# Reading an antibody interface, swap by swap

An arginine, long and positively charged, stands at the end of a helix in our target, a helix-turn-helix protein from Alicyclobacillus. It belongs to a patch of helices and loops facing the binder, an antibody Fv. All structures and binding outcomes here are computed, not measured.

Target: MNSVVERIEKLRASRGVMKRQISLVCGKDASWYSKILSGERRLNIDDLEKISEYFGVHPCYFFSSIVDE

Starting design: VH: QVQLQESGPGLVAPSQSLSITCTVSGFPLRYFTMNWVRQPPGKGLEWLGMIPAWRKIYYNSALKSRLSISKDNSKSQVFLKMNSLHTDDTARYYCARVIVALLDYWGQGTTVTVSS VL: DIVLTQSPASLSASVGETVTITCRASGNVNDDLAWYQQKQGKSPQLLVYYVSRRADGVPSRFSGSGSGTQYSLKINSLQPDDFGSYYCQHSDGRYVTFGGGTKLEIK

Predicted starting complex, target first:
Amino acid sequence: MNSVVERIEKLRASRGVMKRQISLVCGKDASWYSKILSGERRLNIDDLEKISEYFGVHPCYFFSSIVDE
Amino acid sequence: QVQLQESGPGLVAPSQSLSITCTVSGFPLRYFTMNWVRQPPGKGLEWLGMIPAWRKIYYNSALKSRLSISKDNSKSQVFLKMNSLHTDDTARYYCARVIVALLDYWGQGTTVTVSS
Amino acid sequence: DIVLTQSPASLSASVGETVTITCRASGNVNDDLAWYQQKQGKSPQLLVYYVSRRADGVPSRFSGSGSGTQYSLKINSLQPDDFGSYYCQHSDGRYVTFGGGTKLEIK
């Protein structure tokens, strides 16, 4: 799991958002985010943008550990 | 610590514009999405709009033609402008930070009274 | 557009009672449903998020529940400090909507 995906997962879990909600936000089927976590699929830039918009953070947030909140 | 503080004009005449500044500290504004919410006296909360860290600003559709939100990341300030004021625009105006669809920190708000 | 309908609009109760406030959504909100408390003269504060998760420092006598389009906030053993207004809220990450609010008065 790359560090960007790890930071997305940390924020998702800390707020109790369901994994399928991340998939829905990206316009994917319910299992898609689980496949991102397992490494079966790669996270692309368009998906990162949609996730970032939903989370209310700049995409750069996931490339560094500058803020835990 | 995270702090948000609104500063506005207090009293404004009908048909004129209001401008409110939200000054933030304790987090880097450039990475976060900010919201504006208002509350008329004795009434509920009404969302006005949000300015995300990047890309498109979203507005309450009923007010969109009169609203403008902007920011200055270097000054850690977010701005709300509303044109063509009515007395119904009298309210306490808040800025708030968003994280994962939640407004986790709110300013104290500033009261704007629209009156002749 | 999602519309949130809260009930009741106002409520009086005694210290020690249990009260329940409801929030009905006009469509599926995918459990992106939060509750805010606003004490008189103060800014709103996040109370409960993602249906049932309490914000830091919120006593366990506050509990949220629901799914689909029907959600509730329950306050057990009502305390004087619980006086104020309560709002449910939904967001899809782009747009935000609030319920109409419930004013809780303690006898």

Numbering is sequential along each chain. Binder residues are marked heavy-chain or light-chain, and the residues they contact are the target's. Each variant is built on the running best and compared with it.

## 1. Heavy-chain Y31H and A101L

Heavy-chain Y31, in CDR-H1, makes a backbone hydrogen bond with H58 and lies against H58, C60 and I66. Heavy-chain A101, in CDR-H3, grazes Y54. What happens to binding with histidine and leucine in their places?

Result: Predicted binding falls sharply. No reliable complex emerges, so there are no new contacts to inspect, and either swap could be responsible.

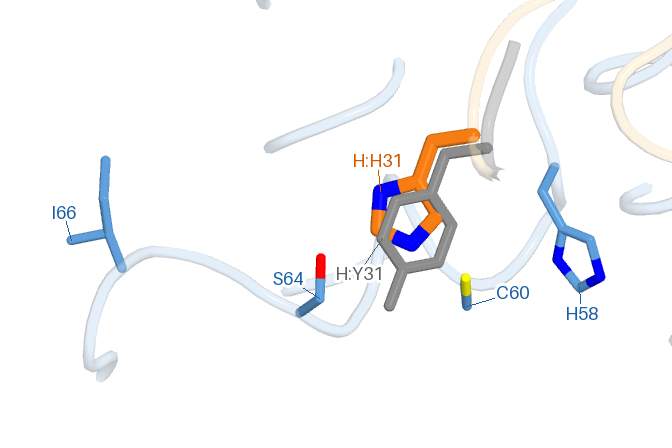
Heavy-chain Y31H near target H58, C60 and I66, with the old side chain gray, the new one orange and target residues blue. Dashes in these pictures mark polar contacts in a single prediction; the text goes by what most predictions agree on, which may be fewer bonds.

## 2. Heavy-chain A53V and light-chain Y49W

Heavy-chain A53, in CDR-H2, touches H58. Light-chain Y49, a framework residue, rests against the arginine, R15. What is the verdict on enlarging both?

Result: Very unfavourable, with much weaker predicted binding. The placement of the antibody becomes uncertain. One or both positions may lack room for the added bulk.

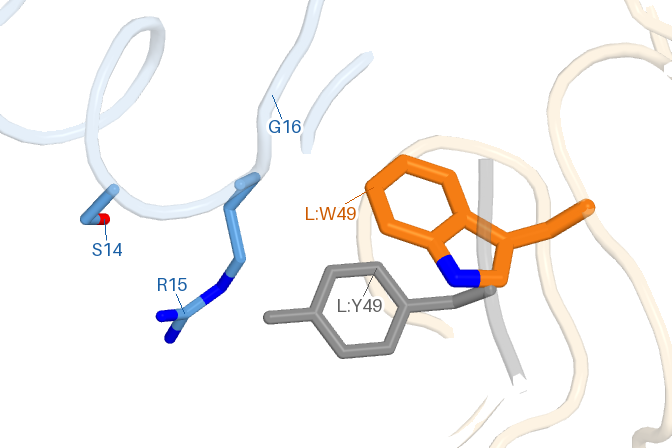
Light-chain Y49W beside target S14, R15 and G16.

## 3. Heavy-chain D104Q

Heavy-chain D104, in CDR-H3, has no lasting target contact. Does replacing its acid with a neutral amide push affinity up or down?

Result: Neither direction, the prediction suggests. Glutamine also stays clear of the target. Heavy-chain A101 gains a backbone hydrogen bond and packing with Y54, and light-chain N30 a backbone bond to Q21, without evident benefit. The starting design remains the running best.

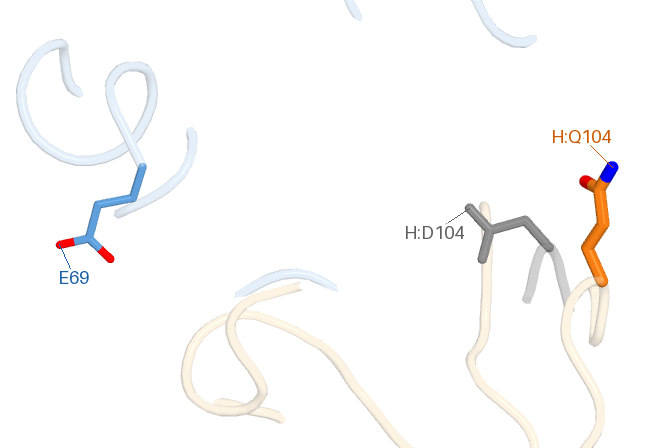
Heavy-chain D104Q with target E69.

## 4. Heavy-chain Y31K, light-chain D32E and R94T

Heavy-chain Y31 lies along H58, C60 and I66. Light-chain D32, in CDR-L1, hydrogen-bonds to Q21 and Y54, while light-chain R94, in CDR-L3, leans on E53. Does the antibody bind better with these three swaps?

Result: No, it is predicted to bind worse. Three contact points change together and no dependable pose remains, so the cause cannot be singled out.

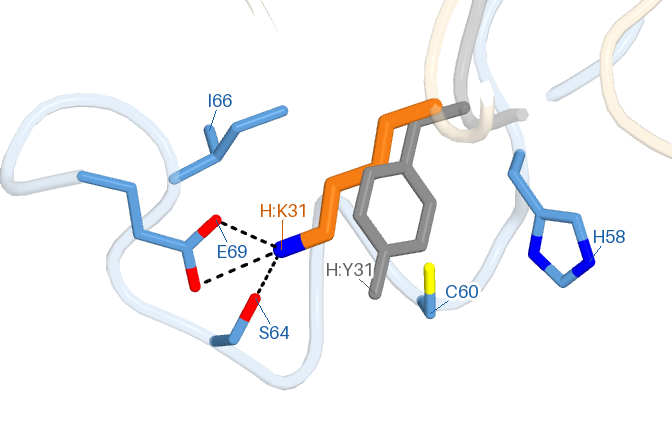
Heavy-chain Y31K near target H58, C60, I66 and E69.

## 5. Heavy-chain A53G

Heavy-chain A53 touches H58, and glycine removes its methyl group. Does that compromise binding relative to the running best?

Result: No, it is a predicted improvement, and this becomes the running best. Glycine makes no steady contact, but heavy-chain W54 now reaches G56 and heavy-chain R55 lies against E53. Less bulk or greater backbone freedom probably lets the loop settle against the target.

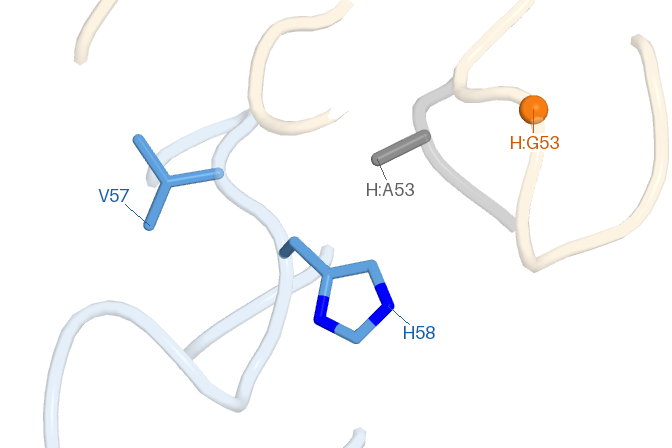
Heavy-chain A53G beside target V57 and H58.

## 6. Heavy-chain V98R

Heavy-chain V98, in CDR-H3, only brushes F55 and G56. What happens to binding with a long, charged arginine here?

Result: Predicted binding stays put, and the swap is not kept. Arginine hydrogen-bonds to the backbone of E53 and Y54, and light-chain R53 gains contact with R15. Backbone oxygens near a helix end suit arginine, but the cost of taking its charge out of water may cancel the benefit.

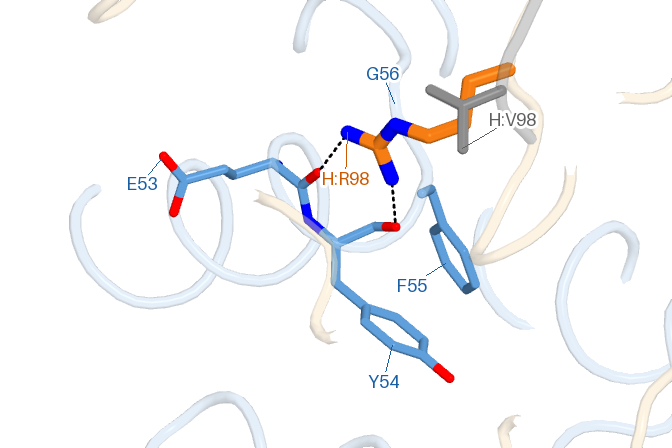
Heavy-chain V98R near target E53, Y54, F55 and G56.

## 7. Heavy-chain P52Q and V98R, light-chain Y50V

Heavy-chain P52, in CDR-H2, has no steady contact, and heavy-chain V98 skims F55 and G56. Light-chain Y50, in CDR-L2, covers V17 and M18. What is the verdict on this trio?

Result: Favourable. Predicted binding improves, and all three swaps join the running best. The glutamine just reaches E53, the arginine again bonds to the E53 and Y54 backbone, and the valine sits on G16. Heavy-chain K56 takes over from heavy-chain R55 in a salt bridge with E53, and light-chain R53 bonds to the A13 backbone. Since V98R alone was neutral, the gain probably needs at least one of its companions.

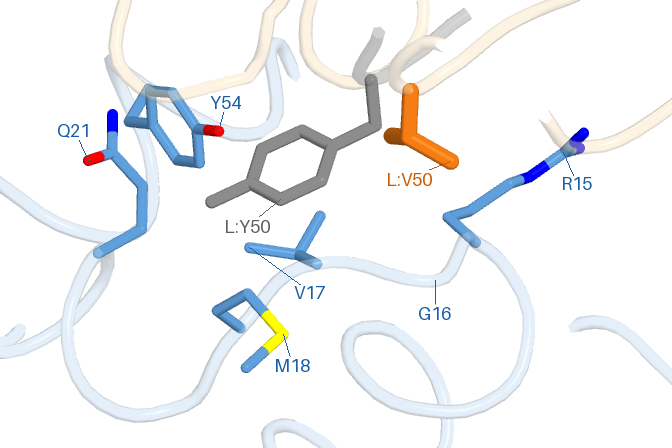
Light-chain Y50V near target G16, V17 and M18.

## 8. Heavy-chain A101V

Heavy-chain A101 currently has no persistent target contact. Does the larger, branched valine move affinity up or down?

Result: Down, in the prediction, even though valine now presses on Y54. The added contact does not explain the loss, though a branched side chain might crowd or strain CDR-H3.

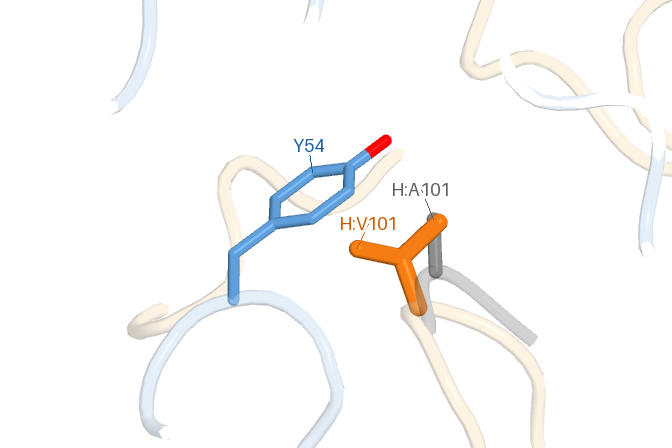
Heavy-chain A101V beside target Y54.

## 9. Heavy-chain F32G and V100T, light-chain Y49A

Heavy-chain F32 lies against V57 and Y61. Heavy-chain V100 nestles among R15, V17, Y54 and F55, sharing a backbone hydrogen bond with F55. Light-chain Y49 rests on R15. Is binding better with all three swapped?

Result: No, it is predicted to be far worse, with no trustworthy pose. Removing two rings and placing a hydroxyl in largely nonpolar surroundings plausibly undoes the packing, though each swap's share is unknown.

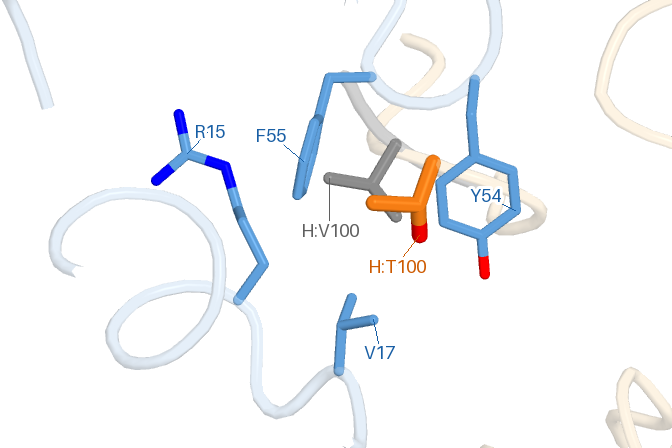
Heavy-chain V100T among target R15, V17, Y54 and F55.

## 10. Heavy-chain Y31L and F32L, light-chain G93Y

Heavy-chain Y31 contacts H58 and C60, heavy-chain F32 contacts V57 and Y61, and light-chain G93 lightly touches E53 and Y54. Do two leucines and a tyrosine compromise binding?

Result: Yes, predicted binding weakens. Heavy-chain L31 keeps the H58 backbone bond and trades C60 for Y61, while heavy-chain L32 keeps both partners. The new tyrosine lies on E53 and Y54, but heavy-chain R98 loses its bonds to their backbone, and light-chain D32 its bond to Q21. The ring may be displacing useful polar contacts.

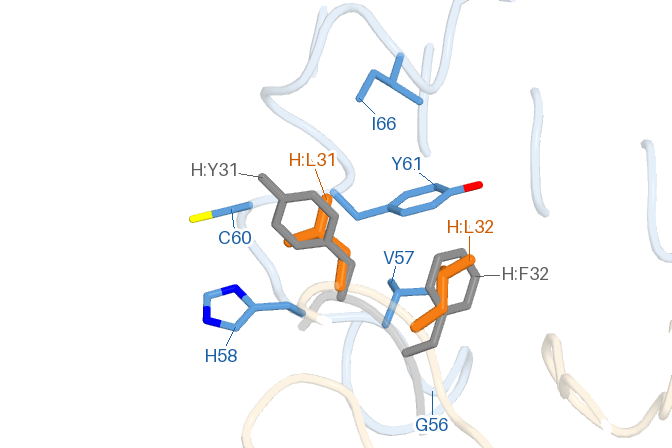
Heavy-chain Y31L and F32L near target V57, H58, C60 and Y61.

## 11. Heavy-chain R98S, light-chain D32N and V50Y

Heavy-chain R98 bonds to the E53 and Y54 backbone, light-chain D32 bonds to Q21 and Y54, and light-chain V50 sits on G16. What happens to binding with serine, asparagine and the original tyrosine?

Result: Predicted binding drops steeply. Serine only grazes G56, asparagine keeps both hydrogen bonds but loses packing on Y54, and tyrosine covers G16, V17 and M18. Heavy-chain F32 lets go of Y61, and light-chain R53 of the A13 backbone. The lost backbone bonds may matter, but no swap is isolated.

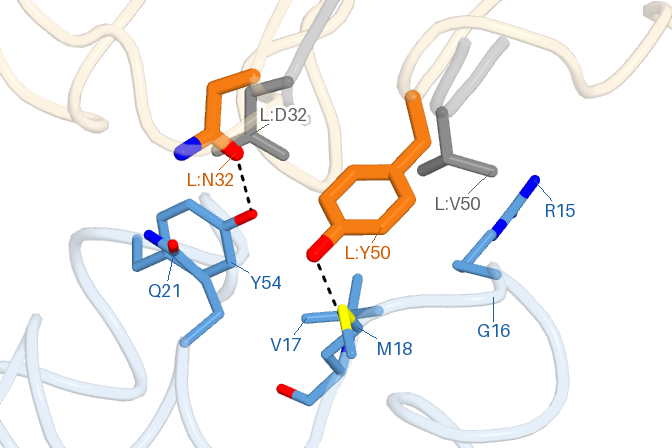
Light-chain V50Y and D32N near target G16, V17, M18, Q21 and Y54.

## 12. Heavy-chain G53N and R97E

Heavy-chain G53 has no steady contact, and heavy-chain R97 holds a positive charge near the similarly charged R15. What is the verdict on asparagine plus a charge reversal?

Result: Strongly unfavourable for predicted binding, with no well-defined complex. Any electrostatic relief may be outweighed by crowding at heavy-chain 53, or by disturbing the base of CDR-H3, which arginine often supports.

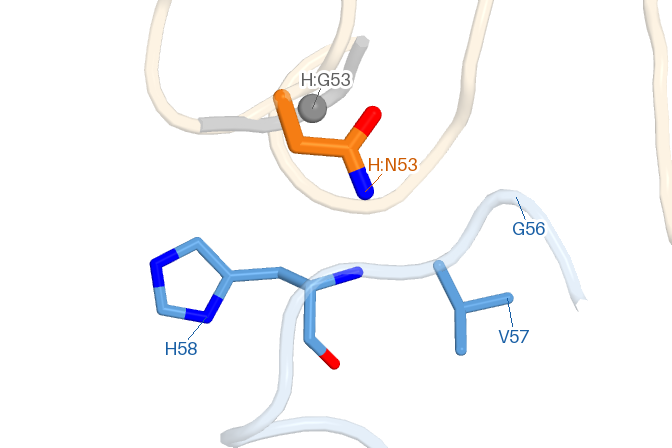
Heavy-chain G53N near target G56, V57 and H58.

## 13. Heavy-chain W54T and L102E

Heavy-chain W54 spreads over S52, E53 and the stretch from G56 to P59. Heavy-chain L102 has no lasting target contact. Do threonine and glutamate push affinity up or down?

Result: Up, by a large predicted margin, and both enter the running best. Glutamate forms a salt bridge with R15, and heavy-chain R97 no longer sits near that charge. Threonine touches only H58, while heavy-chain Q52 gains a hydrogen bond and packing with E53, and heavy-chain Y31 shifts its packing from H58 to Y61. Charge pairing and a less crowded CDR-H2 could both contribute.

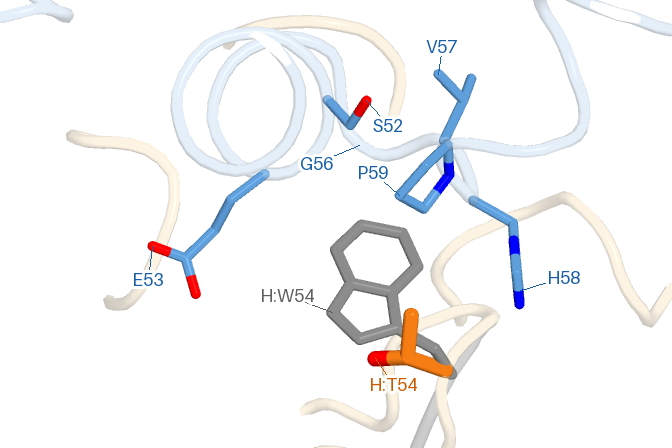
Heavy-chain W54T near target E53, G56, H58 and P59.

## 14. Heavy-chain Y31L and light-chain N30Y

Heavy-chain Y31 now contacts C60, Y61 and S64, besides its backbone bond with H58. Light-chain N30 touches Q21. Does the antibody bind better with leucine and tyrosine?

Result: No, predicted binding is about the same, and neither swap is kept. Leucine preserves the backbone bond but packs only against H58, while tyrosine reaches Q21 and L24. Both positions may be tolerant, or a gain may offset a loss.

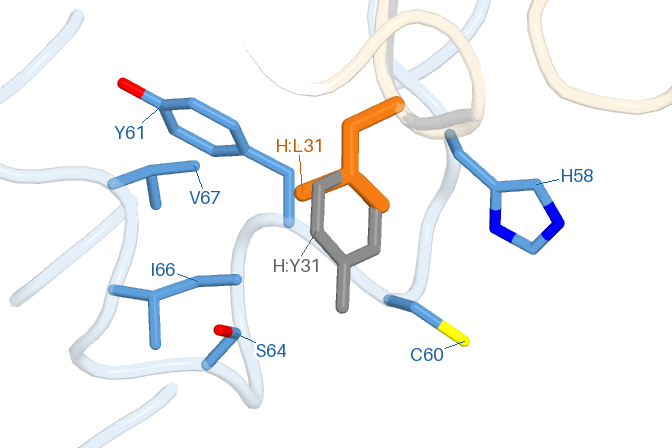
Heavy-chain Y31L near target H58, C60, Y61 and S64.

## 15. Light-chain N30S, V50P and R53K

Light-chain N30 touches Q21, and light-chain V50 and R53 both lie on G16. That arginine also hydrogen-bonds to the A13 and S14 backbone. Do these swaps compromise binding?

Result: Yes, severely, according to the prediction. Proline and lysine still contact G16, but the backbone bonds vanish, and serine merely skims Q21 and L24. R15 gains a salt bridge with heavy-chain D104, yet loses light-chain Y49 and again lies near heavy-chain R97. Packing on L11 and E53 also thins. Lysine may be unable to span two backbone oxygens as arginine does, and proline may distort the loop.

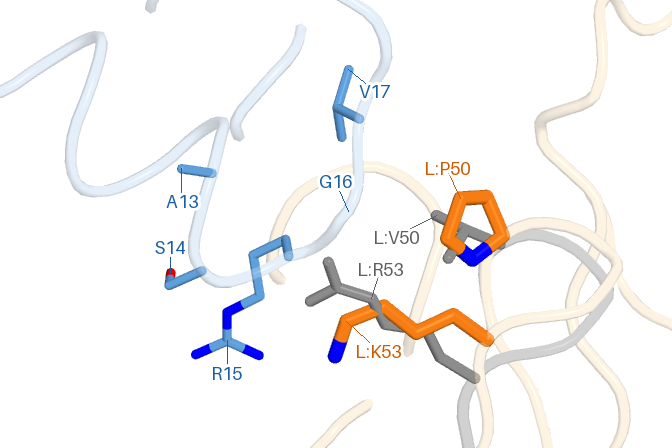
Light-chain R53K and V50P near target A13, S14, R15 and G16.

## 16. Heavy-chain G53I

Heavy-chain G53 makes only glancing contact with H58. What happens to binding with isoleucine there?

Result: Predicted binding decreases greatly, and no credible pose remains. This swap stands alone, and it fits the earlier gain from glycine and the losses in variants carrying valine or asparagine. The position seems to need minimal bulk or a flexible backbone.

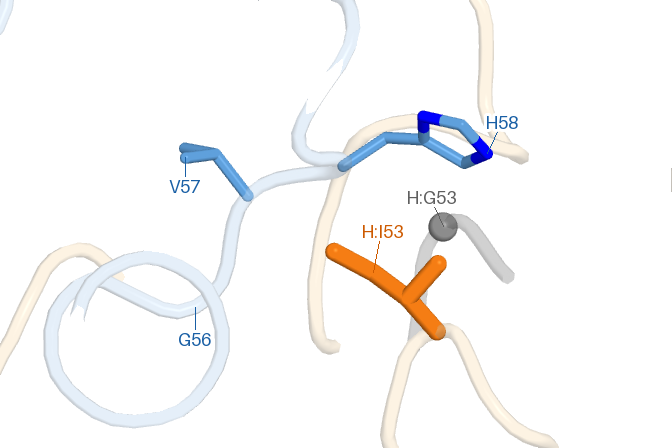
Heavy-chain G53I beside target G56, V57 and H58.

## 17. Heavy-chain I99T and light-chain Y49S

Heavy-chain I99 lies against L11 and R15, and light-chain Y49 against R15. What is the verdict on two small, polar replacements?

Result: Very unfavourable, with far weaker predicted binding. Threonine keeps R15 but loses L11, and serine makes no steady contact. Heavy-chain R97 again approaches R15, and contacts with E53 and A13 slip. Light-chain D31 gains a salt bridge with R20 and light-chain N30 reaches L24, but these apparently cannot replace the nonpolar packing around R15.

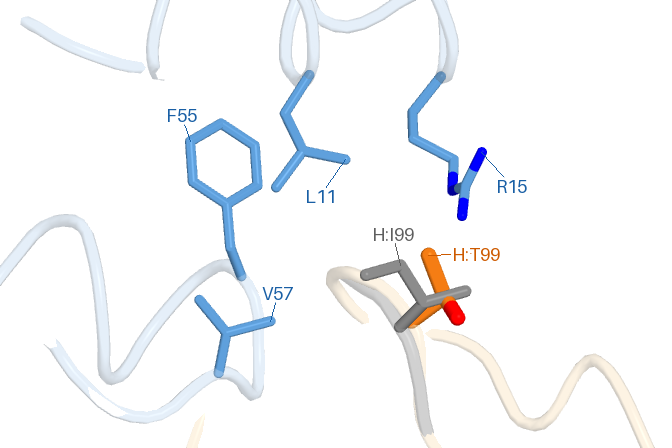
Heavy-chain I99T near target L11, R15, F55 and V57.

## What the predictions favor

The overall best is variant 13, carrying heavy-chain P52Q, A53G, W54T, V98R and L102E with light-chain Y50V. Its interface is confidently modelled, and its predicted binding is far better than the starting design's.

Final design: VH: QVQLQESGPGLVAPSQSLSITCTVSGFPLRYFTMNWVRQPPGKGLEWLGMIQGTRKIYYNSALKSRLSISKDNSKSQVFLKMNSLHTDDTARYYCARRIVAELDYWGQGTTVTVSS VL: DIVLTQSPASLSASVGETVTITCRASGNVNDDLAWYQQKQGKSPQLLVYVVSRRADGVPSRFSGSGSGTQYSLKINSLQPDDFGSYYCQHSDGRYVTFGGGTKLEIK

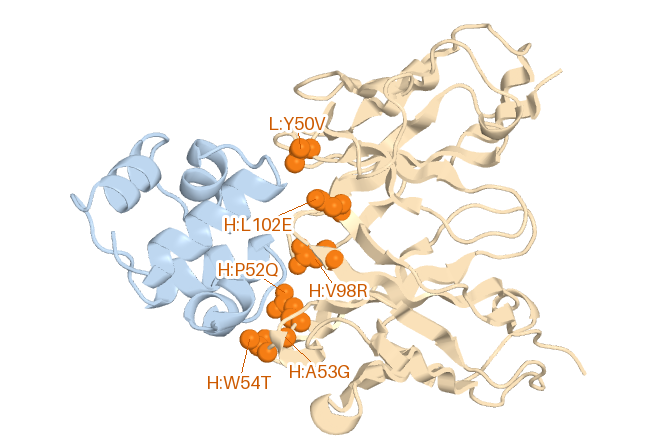
The final complex, with the target pale blue, the binder pale orange and side chains that differ from the start as orange spheres.

Around target R15, the predictions favor an acidic partner, heavy-chain E102, together with nonpolar packing from heavy-chain I99 and V100 and light-chain Y49. Nearby, light-chain V50 sits on G16 and light-chain R53 bonds to the A13 and S14 backbone.

Around target E53 and Y54, they favor polar side chains. Heavy-chain Q52, K56 and Y58 and light-chain R94 engage E53, heavy-chain R98 reaches the backbone, and light-chain D32 links Y54 and Q21. Along F55 to H58, heavy-chain V100, T33 and Y31 supply backbone hydrogen bonds, with heavy-chain F32 covering V57 and Y61.

Many of these preferences rest on grouped swaps or modelled contacts alone. The clearest are to keep glycine at heavy-chain 53 and to prefer alanine over valine at heavy-chain 101. More tentatively, the predictions argue against stripping the packing around R15, bringing positive charge close to it, or trading backbone hydrogen bonds for extra bulk.